# Side-chain replacements in a minibinder for a glycogen-binding domain

The target is an AMP-activated protein kinase glycogen-binding domain-containing protein from the PVC group.

Target sequence: MTTQSTKGRKRVRFQLRADPGSTVCVAGSFNEWDPAKKKMKYTGSVYAATLMLHPGRYEYKFVVDDIWCVDPECPDWVPNDQGSLNSVIVVA

Starting binder sequence: SRAELEEFIRSQRAELRALQRSFRQLLRQYREARRRAGGRADRRELEQYREQLLFLDRSIDEARFNILALRAELNGGSEDDLFAALRAQR

Structure prediction before any mutation:
């Protein structure tokens, strides 16, 4: 059994406004950039998901009906290898 | 026809590259405006930059999706092959 860090994981909420009926996922450095690993749930106003993440820096993007998009509410965006943006979150 | 699809793909790739050039210039301008502002920026100017960046980011990823879909059609590929290629591009 691999020993985990002494620092606990933090609850991190991702949200995105999108039309009901869309398939919305979040992908990033925390899940090998595989949107199939975390589908987000519609909450009546936004799509949302909560992940438990160790402290660290993560890059992520949303996938809405197969189209990748940056988190519009995220204040920090960085270029990616595909000529577009990734969103950045630092979990403290 | 195959030739028409290939020409359409070339046209879409040219459009994608034009979008990416505009995007890089806009991103640089936005980062300069953010630095100049030091937290006291004209919020409307920064919001306008962010709106334009969001539009270009979405447009770029849409164009990339469309090009991959056209290539799949040209080569007789399946939807599964298309989605695998999209994930690989992250």
């Amino acid at each position: 059994m691999t020993t985990q860090s002494t620092k606990g994981r933090k609850r991190v909420r991702f949200q995105l406004r999108a039309d009901p009926g869309s398939t919305v996922c979040v992908a990033g450095s925390f899940n090998e950039w595989d949107p199939a690993k975390k589908k987000m749930k519609y909450t009546g106003s936004v799509y949302a998901a909560t992940l438990m993440l160790h402290p660290g820096r993560y890059e992520y993007k949303f996938v809405v009906d197969d189209i990748w998009c940056v988190d519009p509410e995220c204040p920090d965006w960085v270029p990616n290898d595909q000529g577009s943006l990734n969103s950045v979150i630092v979990v403290a | 026809s195959r030739a028409e699809l290939e020409e359409f793909i070339r046209s879409q790739r040219a459009e994608l590259r034009a979008l990416q050039r505009s995007f890089r210039q806009l991103l640089r301008q936005y980062r300069e405006a953010r630095r100049r502002a030091g937290g006291r920026a004209d919020r409307r100017e920064l919001e306008q930059y962010r709106e334009q960046l969001l539009f270009l980011d979405r447009s770029i990823d849409e164009a990339r999706f469309n090009i991959l879909a056209l290539r799949a059609e040209l080569n007789g590929g399946s939807e599964d092959d298309l989605f695998a290629a999209l994930r690989a591009q992250r």

Every structure and every verdict on binding here comes from computation, not experiment.

## Q to V at position 20

Replacing Q with V at binder position 20 makes the modelled interface deteriorate sharply. In helix 1, Q20 hydrogen-bonds to the backbone of target Q82. Valine's side chain cannot form that bond, which may explain why the mutant cannot be placed reliably.

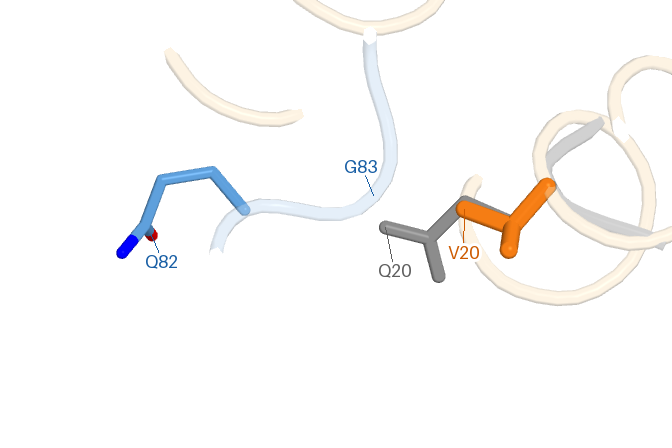
Q to V at position 20, overlaid on the earlier pose near target Q82 and G83, with the old side chain gray, the new one orange and target residues blue. Throughout, dashed lines are the polar contacts of just the one model drawn; some don't hold up in repeat predictions, and the text doesn't count them.

## R to K at position 90

R to K at position 90 is predicted to be deleterious. The binder's terminal arginine lies against target W33 and W68, whereas the mutant's placement is uncertain. Keeping the positive charge is apparently not enough.

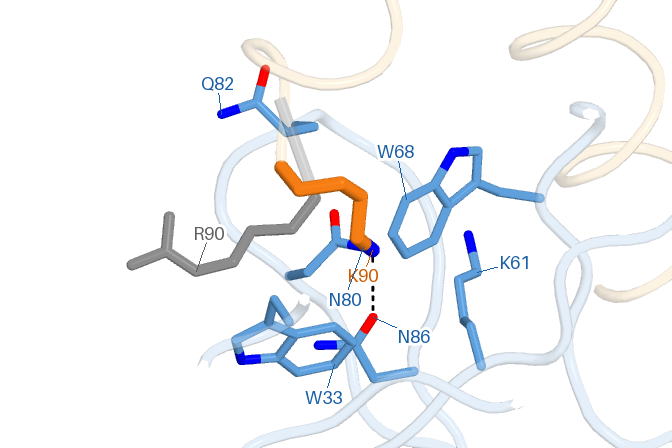
R to K at position 90, near target W33 and W68.

## L to I at position 53, L to R at 54, R to L at 64

With L to I at position 53, L to R at 54 and R to L at 64, the modelled interface deteriorates. Both original leucines, in helix 2, touch target W77, and binder R64 hydrogen-bonds to target Q82. The mutant, which has no dependable pose, adds charge to a hydrophobic contact and removes a hydrogen-bond donor; either could be costly.

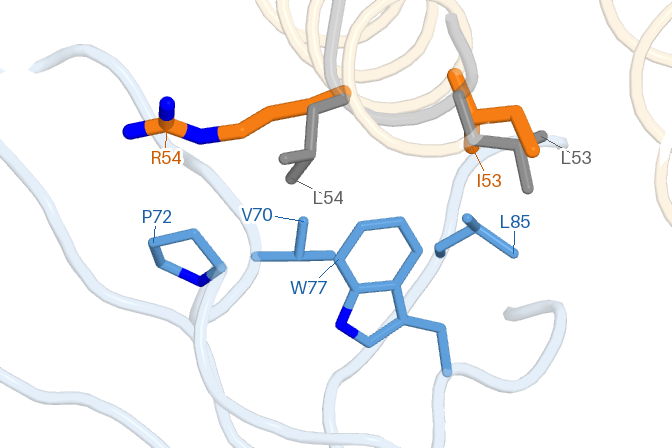
L to I at position 53 and L to R at 54, near target P72 and W77.

## R to E at position 64

On its own, R to E at position 64 is predicted to be deleterious. Arginine both rests against target Q82 and hydrogen-bonds to it. Glutamate is shorter and cannot donate that bond, a plausible reason why no clear binding arrangement emerges.

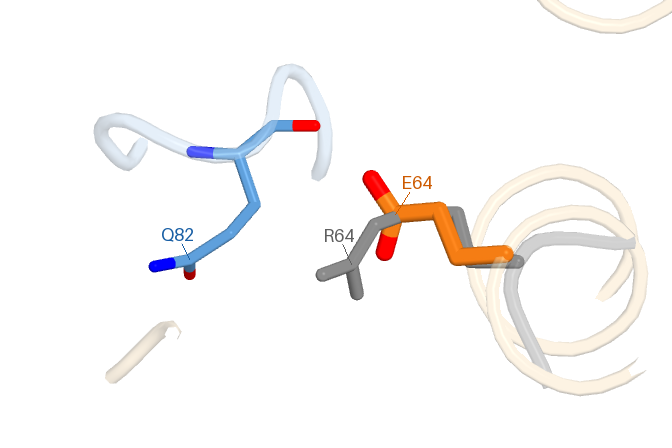
R to E at position 64, near target Q82.

## R to L at position 58

The modelled interface deteriorates with R to L at position 58. Binder R58, in helix 2, contacts target I67. Leucine would seem a suitable partner for isoleucine, yet the mutant docks unreliably, and the contacts do not say why.

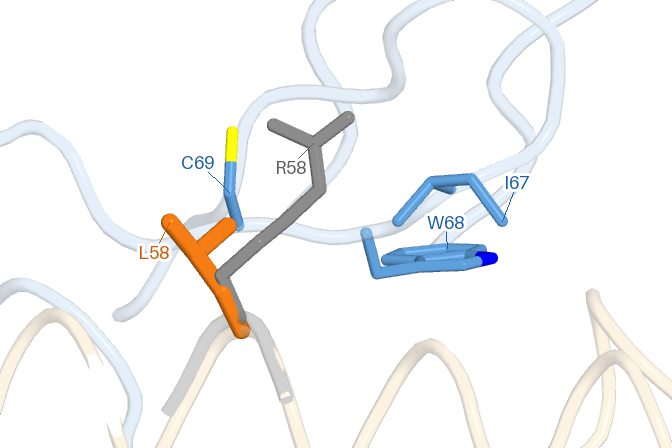
R to L at position 58, near target I67, W68 and C69.

## L to Y at position 82

L to Y at binder position 82 improves the modelled interface greatly. This helix 3 leucine has no consistent target partner, but tyrosine lies against target D66 and hydrogen-bonds to it. Its long ring and hydroxyl probably let it reach and satisfy the acidic residue.

Elsewhere, binder F65 gains contact with target D66, and binder F83 with target D34. Binder D57 loses its salt bridge to target K61 but gains a hydrogen bond to target S84. This mutant becomes the incumbent.

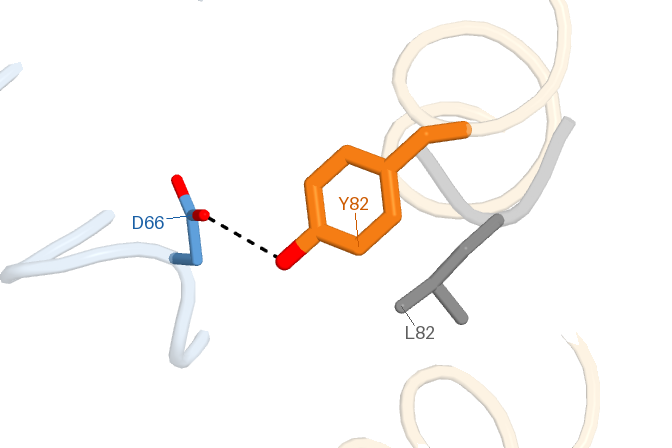
L to Y at position 82, near target D66.

## L to Y at position 27, F to Y at 65, L to H at 86

Together, L to Y at position 27, F to Y at 65 and L to H at 86 are predicted to be strongly deleterious. Binder Y27 keeps leucine's contact with target P79 and adds a hydrogen bond to the backbone of target W77. However, position 65 loses target D66 and I67, and position 86 loses D66 and a backbone hydrogen bond to target W68. Binder D61 also gives up its bonds to target K61 and S84. These losses seem to outweigh the gains.

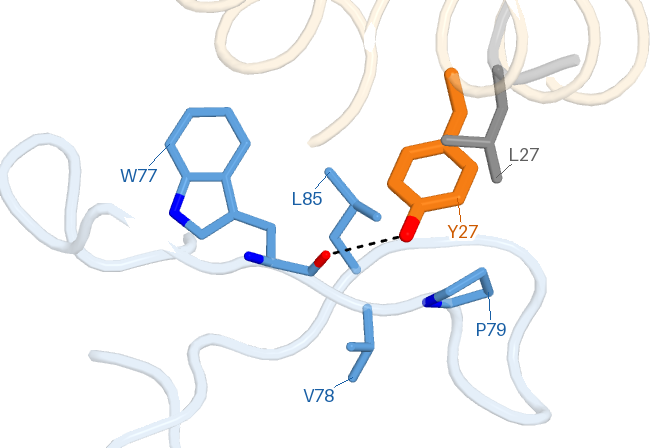
L to Y at position 27, near target W77, P79 and L85.

## R to E at position 50, D to E at 61, R to Q at 64

R to E at position 50, D to E at 61 and R to Q at 64 make the modelled interface deteriorate severely, leaving the pose unresolved. In the incumbent, R50 hydrogen-bonds to the backbone of target C74 and P75, D61 bonds to target K61 and S84, and R64 to the backbone of target Q82. Backbone carbonyls need donors, which glutamate lacks, but no single replacement can be blamed.

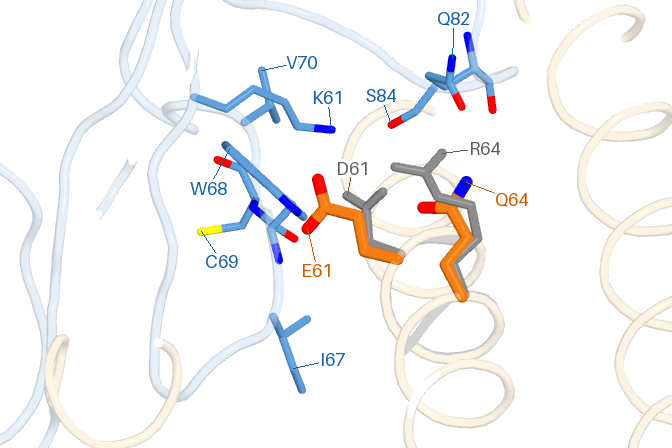
D to E at position 61 and R to Q at 64, overlaid on the earlier pose near target K61, Q82 and S84.

## F to L at position 23, L to V at 54, R to P at 90

The combination of F to L at position 23, L to V at 54 and R to P at 90 is predicted to be beneficial. Though smaller, binder L23 still touches target S84 and L85, and binder V54 still touches target P72 and W77. Proline keeps arginine's contact with target W33, loses target W68 and K61, and gains target N80.

Binder D57 recovers its salt bridge to target K61, and binder R31 bonds to the backbone of target W77. Compact side chains may let the helices settle better, though their separate contributions are unknown. The mutant, which retains Y82, is the new incumbent.

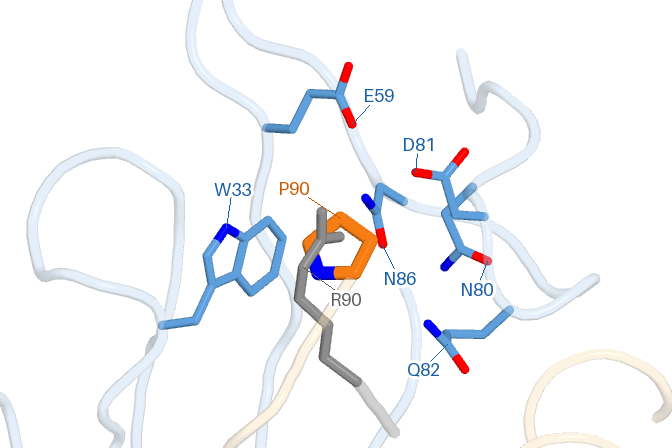
R to P at position 90, with the old binder overlaid on the new pose near target W33 and N80.

## Q to M at position 20, D to E at 61, R to M at 64

A large deterioration of the modelled interface follows Q to M at position 20, D to E at 61 and R to M at 64. Methionine cannot reproduce the hydrogen bonds from binder Q20 and R64 to target Q82, and glutamate's extra carbon may misalign the salt bridge to target K61. The mutant's position is uncertain.

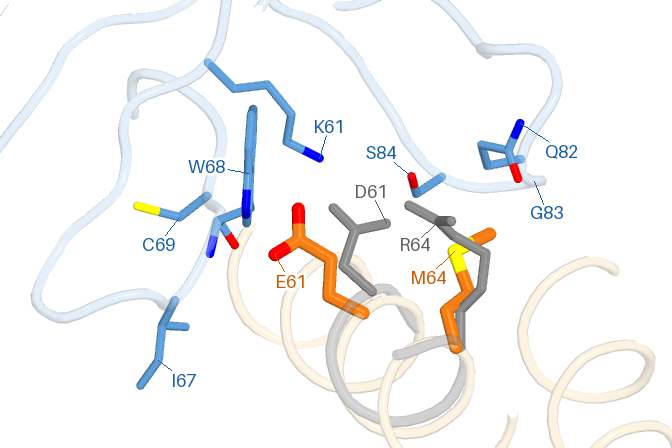
D to E at position 61 and R to M at 64, overlaid on the earlier pose near target K61, Q82 and S84.

## Q to N at position 89

Q to N at position 89 is predicted to be neutral. Glutamine in the binder's tail rests on target W33 and W68, which the shorter asparagine only grazes, and binder P90 loses target N80. These tail contacts seem to matter little. The incumbent stays.

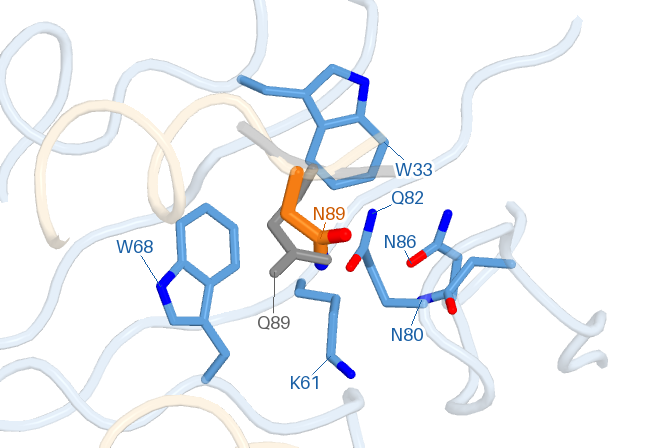
Q to N at position 89, near target W33, W68 and N80.

## Q to F at position 20, L to F at 23, R to D at 34

Q to F at position 20, L to F at 23 and R to D at 34 are predicted to be highly deleterious, and no trustworthy pose results. Phenylalanine cannot form glutamine's bond to target Q82, while aspartate replaces a salt bridge to target D76 with likely repulsion. Binder F23, present in earlier incumbents, is a less likely cause.

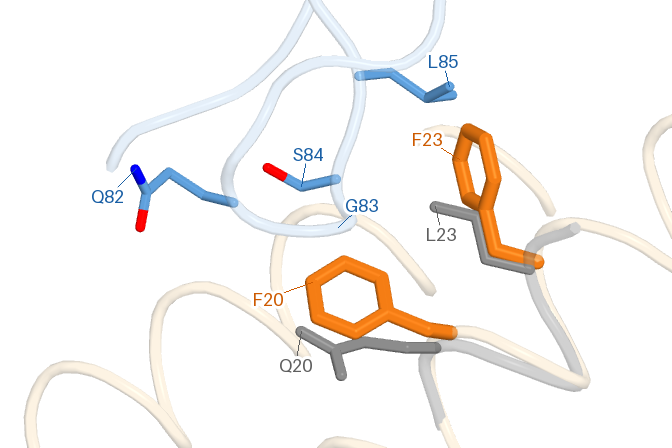
Q to F at position 20 and L to F at 23, overlaid on the earlier pose near target Q82, S84 and L85.

## L to F at position 27

The modelled interface is essentially unchanged by L to F at position 27. The larger ring keeps target P79 and adds target W77 and L85, but binder R31 loses its bond to W77 and binder D61 its salt bridge to target K61. Gains and losses appear to cancel, so the incumbent keeps L27.

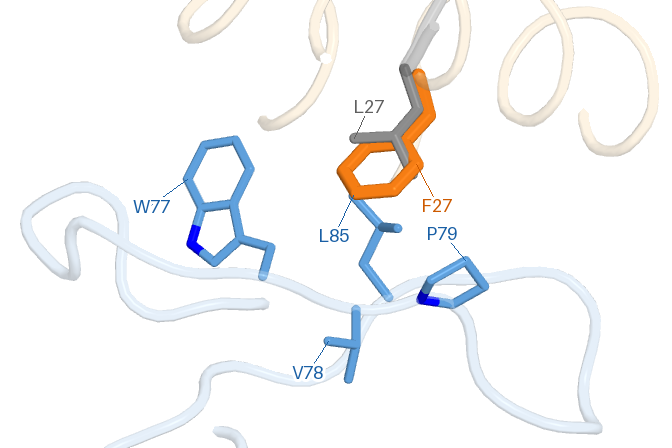
L to F at position 27, near target W77, P79 and L85.

## L to K at position 53, V to L at 54, R to P at 58

With L to K at position 53, V to L at 54 and R to P at 58, the modelled interface deteriorates greatly and placement becomes doubtful. Binder L54 was tolerated earlier. Likelier causes are lysine replacing a hydrophobic contact with target W77, and proline disrupting helix 2 where it meets target I67.

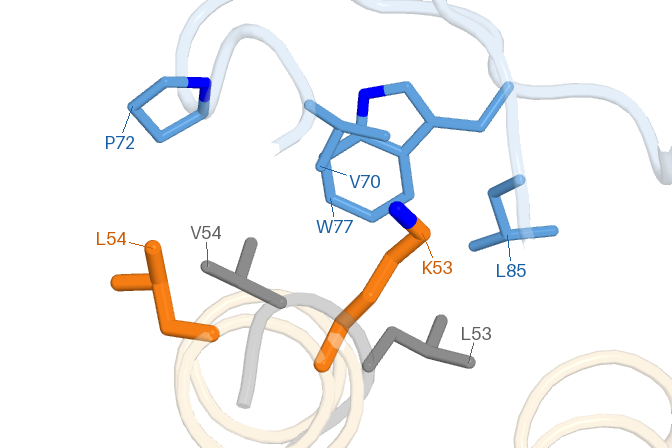
L to K at position 53 and V to L at 54, overlaid on the earlier pose near target P72 and W77.

## Q to G at position 20, V to A at 54, R to S at 64

Q to G at position 20, V to A at 54 and R to S at 64 are predicted to be very deleterious. The mutant has no reliable pose. All three side chains shrink, probably costing both hydrogen bonds to target Q82 and some packing against target P72 and W77.

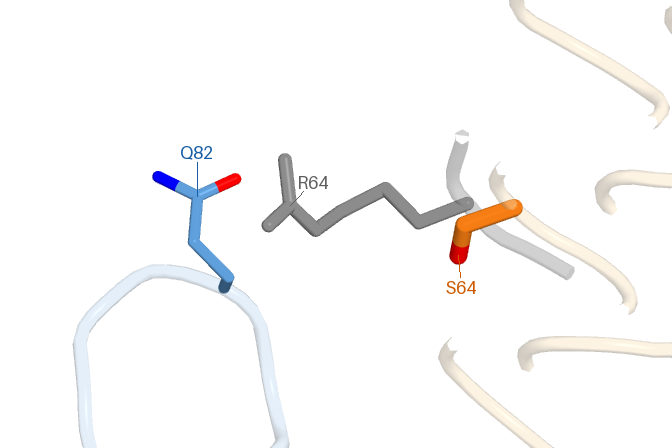
R to S at position 64, overlaid on the earlier pose near target Q82.

## R to K at position 64

The modelled interface deteriorates with R to K at position 64. Lysine hydrogen-bonds to the backbone of target Q82 but lacks arginine's packing against that residue, and binder D61 loses its bonds to target K61 and S84. Arginine's broad, flat end group may help hold this region in place.

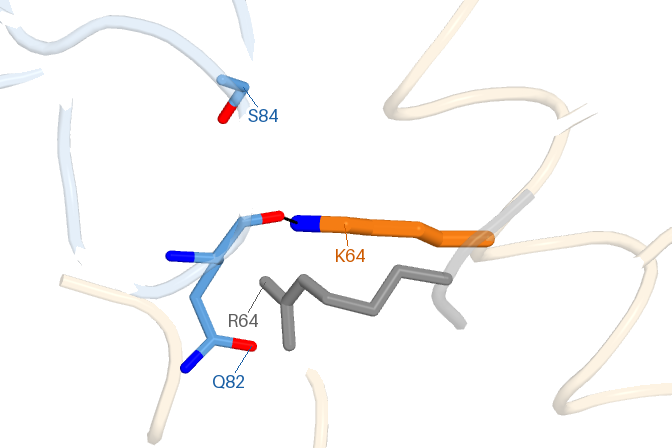
R to K at position 64, near target Q82 and S84.

## What the target wants from a binder

The best design carries F to L at position 23, L to V at 54, L to Y at 82 and R to P at 90. Its modelled interface is confidently placed and much better than the starting one.

Final binder sequence: SRAELEEFIRSQRAELRALQRSLRQLLRQYREARRRAGGRADRRELEQYREQLVFLDRSIDEARFNILALRAELNGGSEDDYFAALRAQP

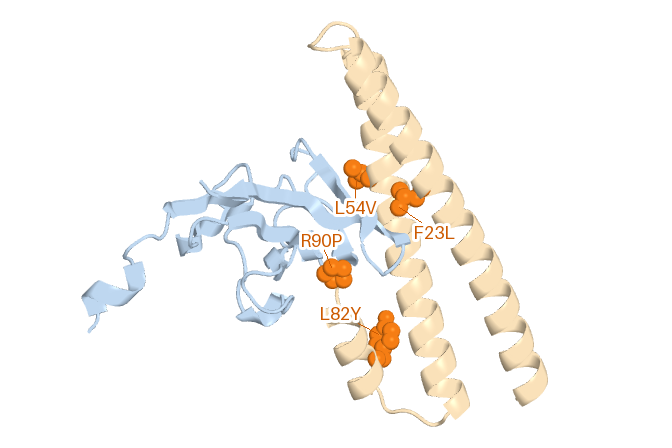
The final complex, with the target pale blue, the binder pale orange and the replaced side chains as orange spheres.

The predictions favor keeping binder Q20 and R64 as hydrogen-bond donors to target Q82; every mutant altering either fares worse. They also favor R58 beside target I67, and tyrosine at position 82, which gives the largest predicted gain although its contact with target D66 does not persist in the final model.

Other preferences rest mainly on contacts and combined replacements. Binder D57 and D61 supply short acidic partners for target K61, while binder R31, R34 and R50 donate hydrogen bonds to the target backbone between P72 and W77. Binder positions 23, 27, 53 and 54 suit hydrophobic side chains against target P72, W77, P79 and L85, with no evident reward for extra bulk.

The predictions discourage reversing the charge of interface arginines, placing charge in the hydrophobic patch and putting proline within helix 2. Even R to K, at position 64 or 90, is predicted to weaken binding.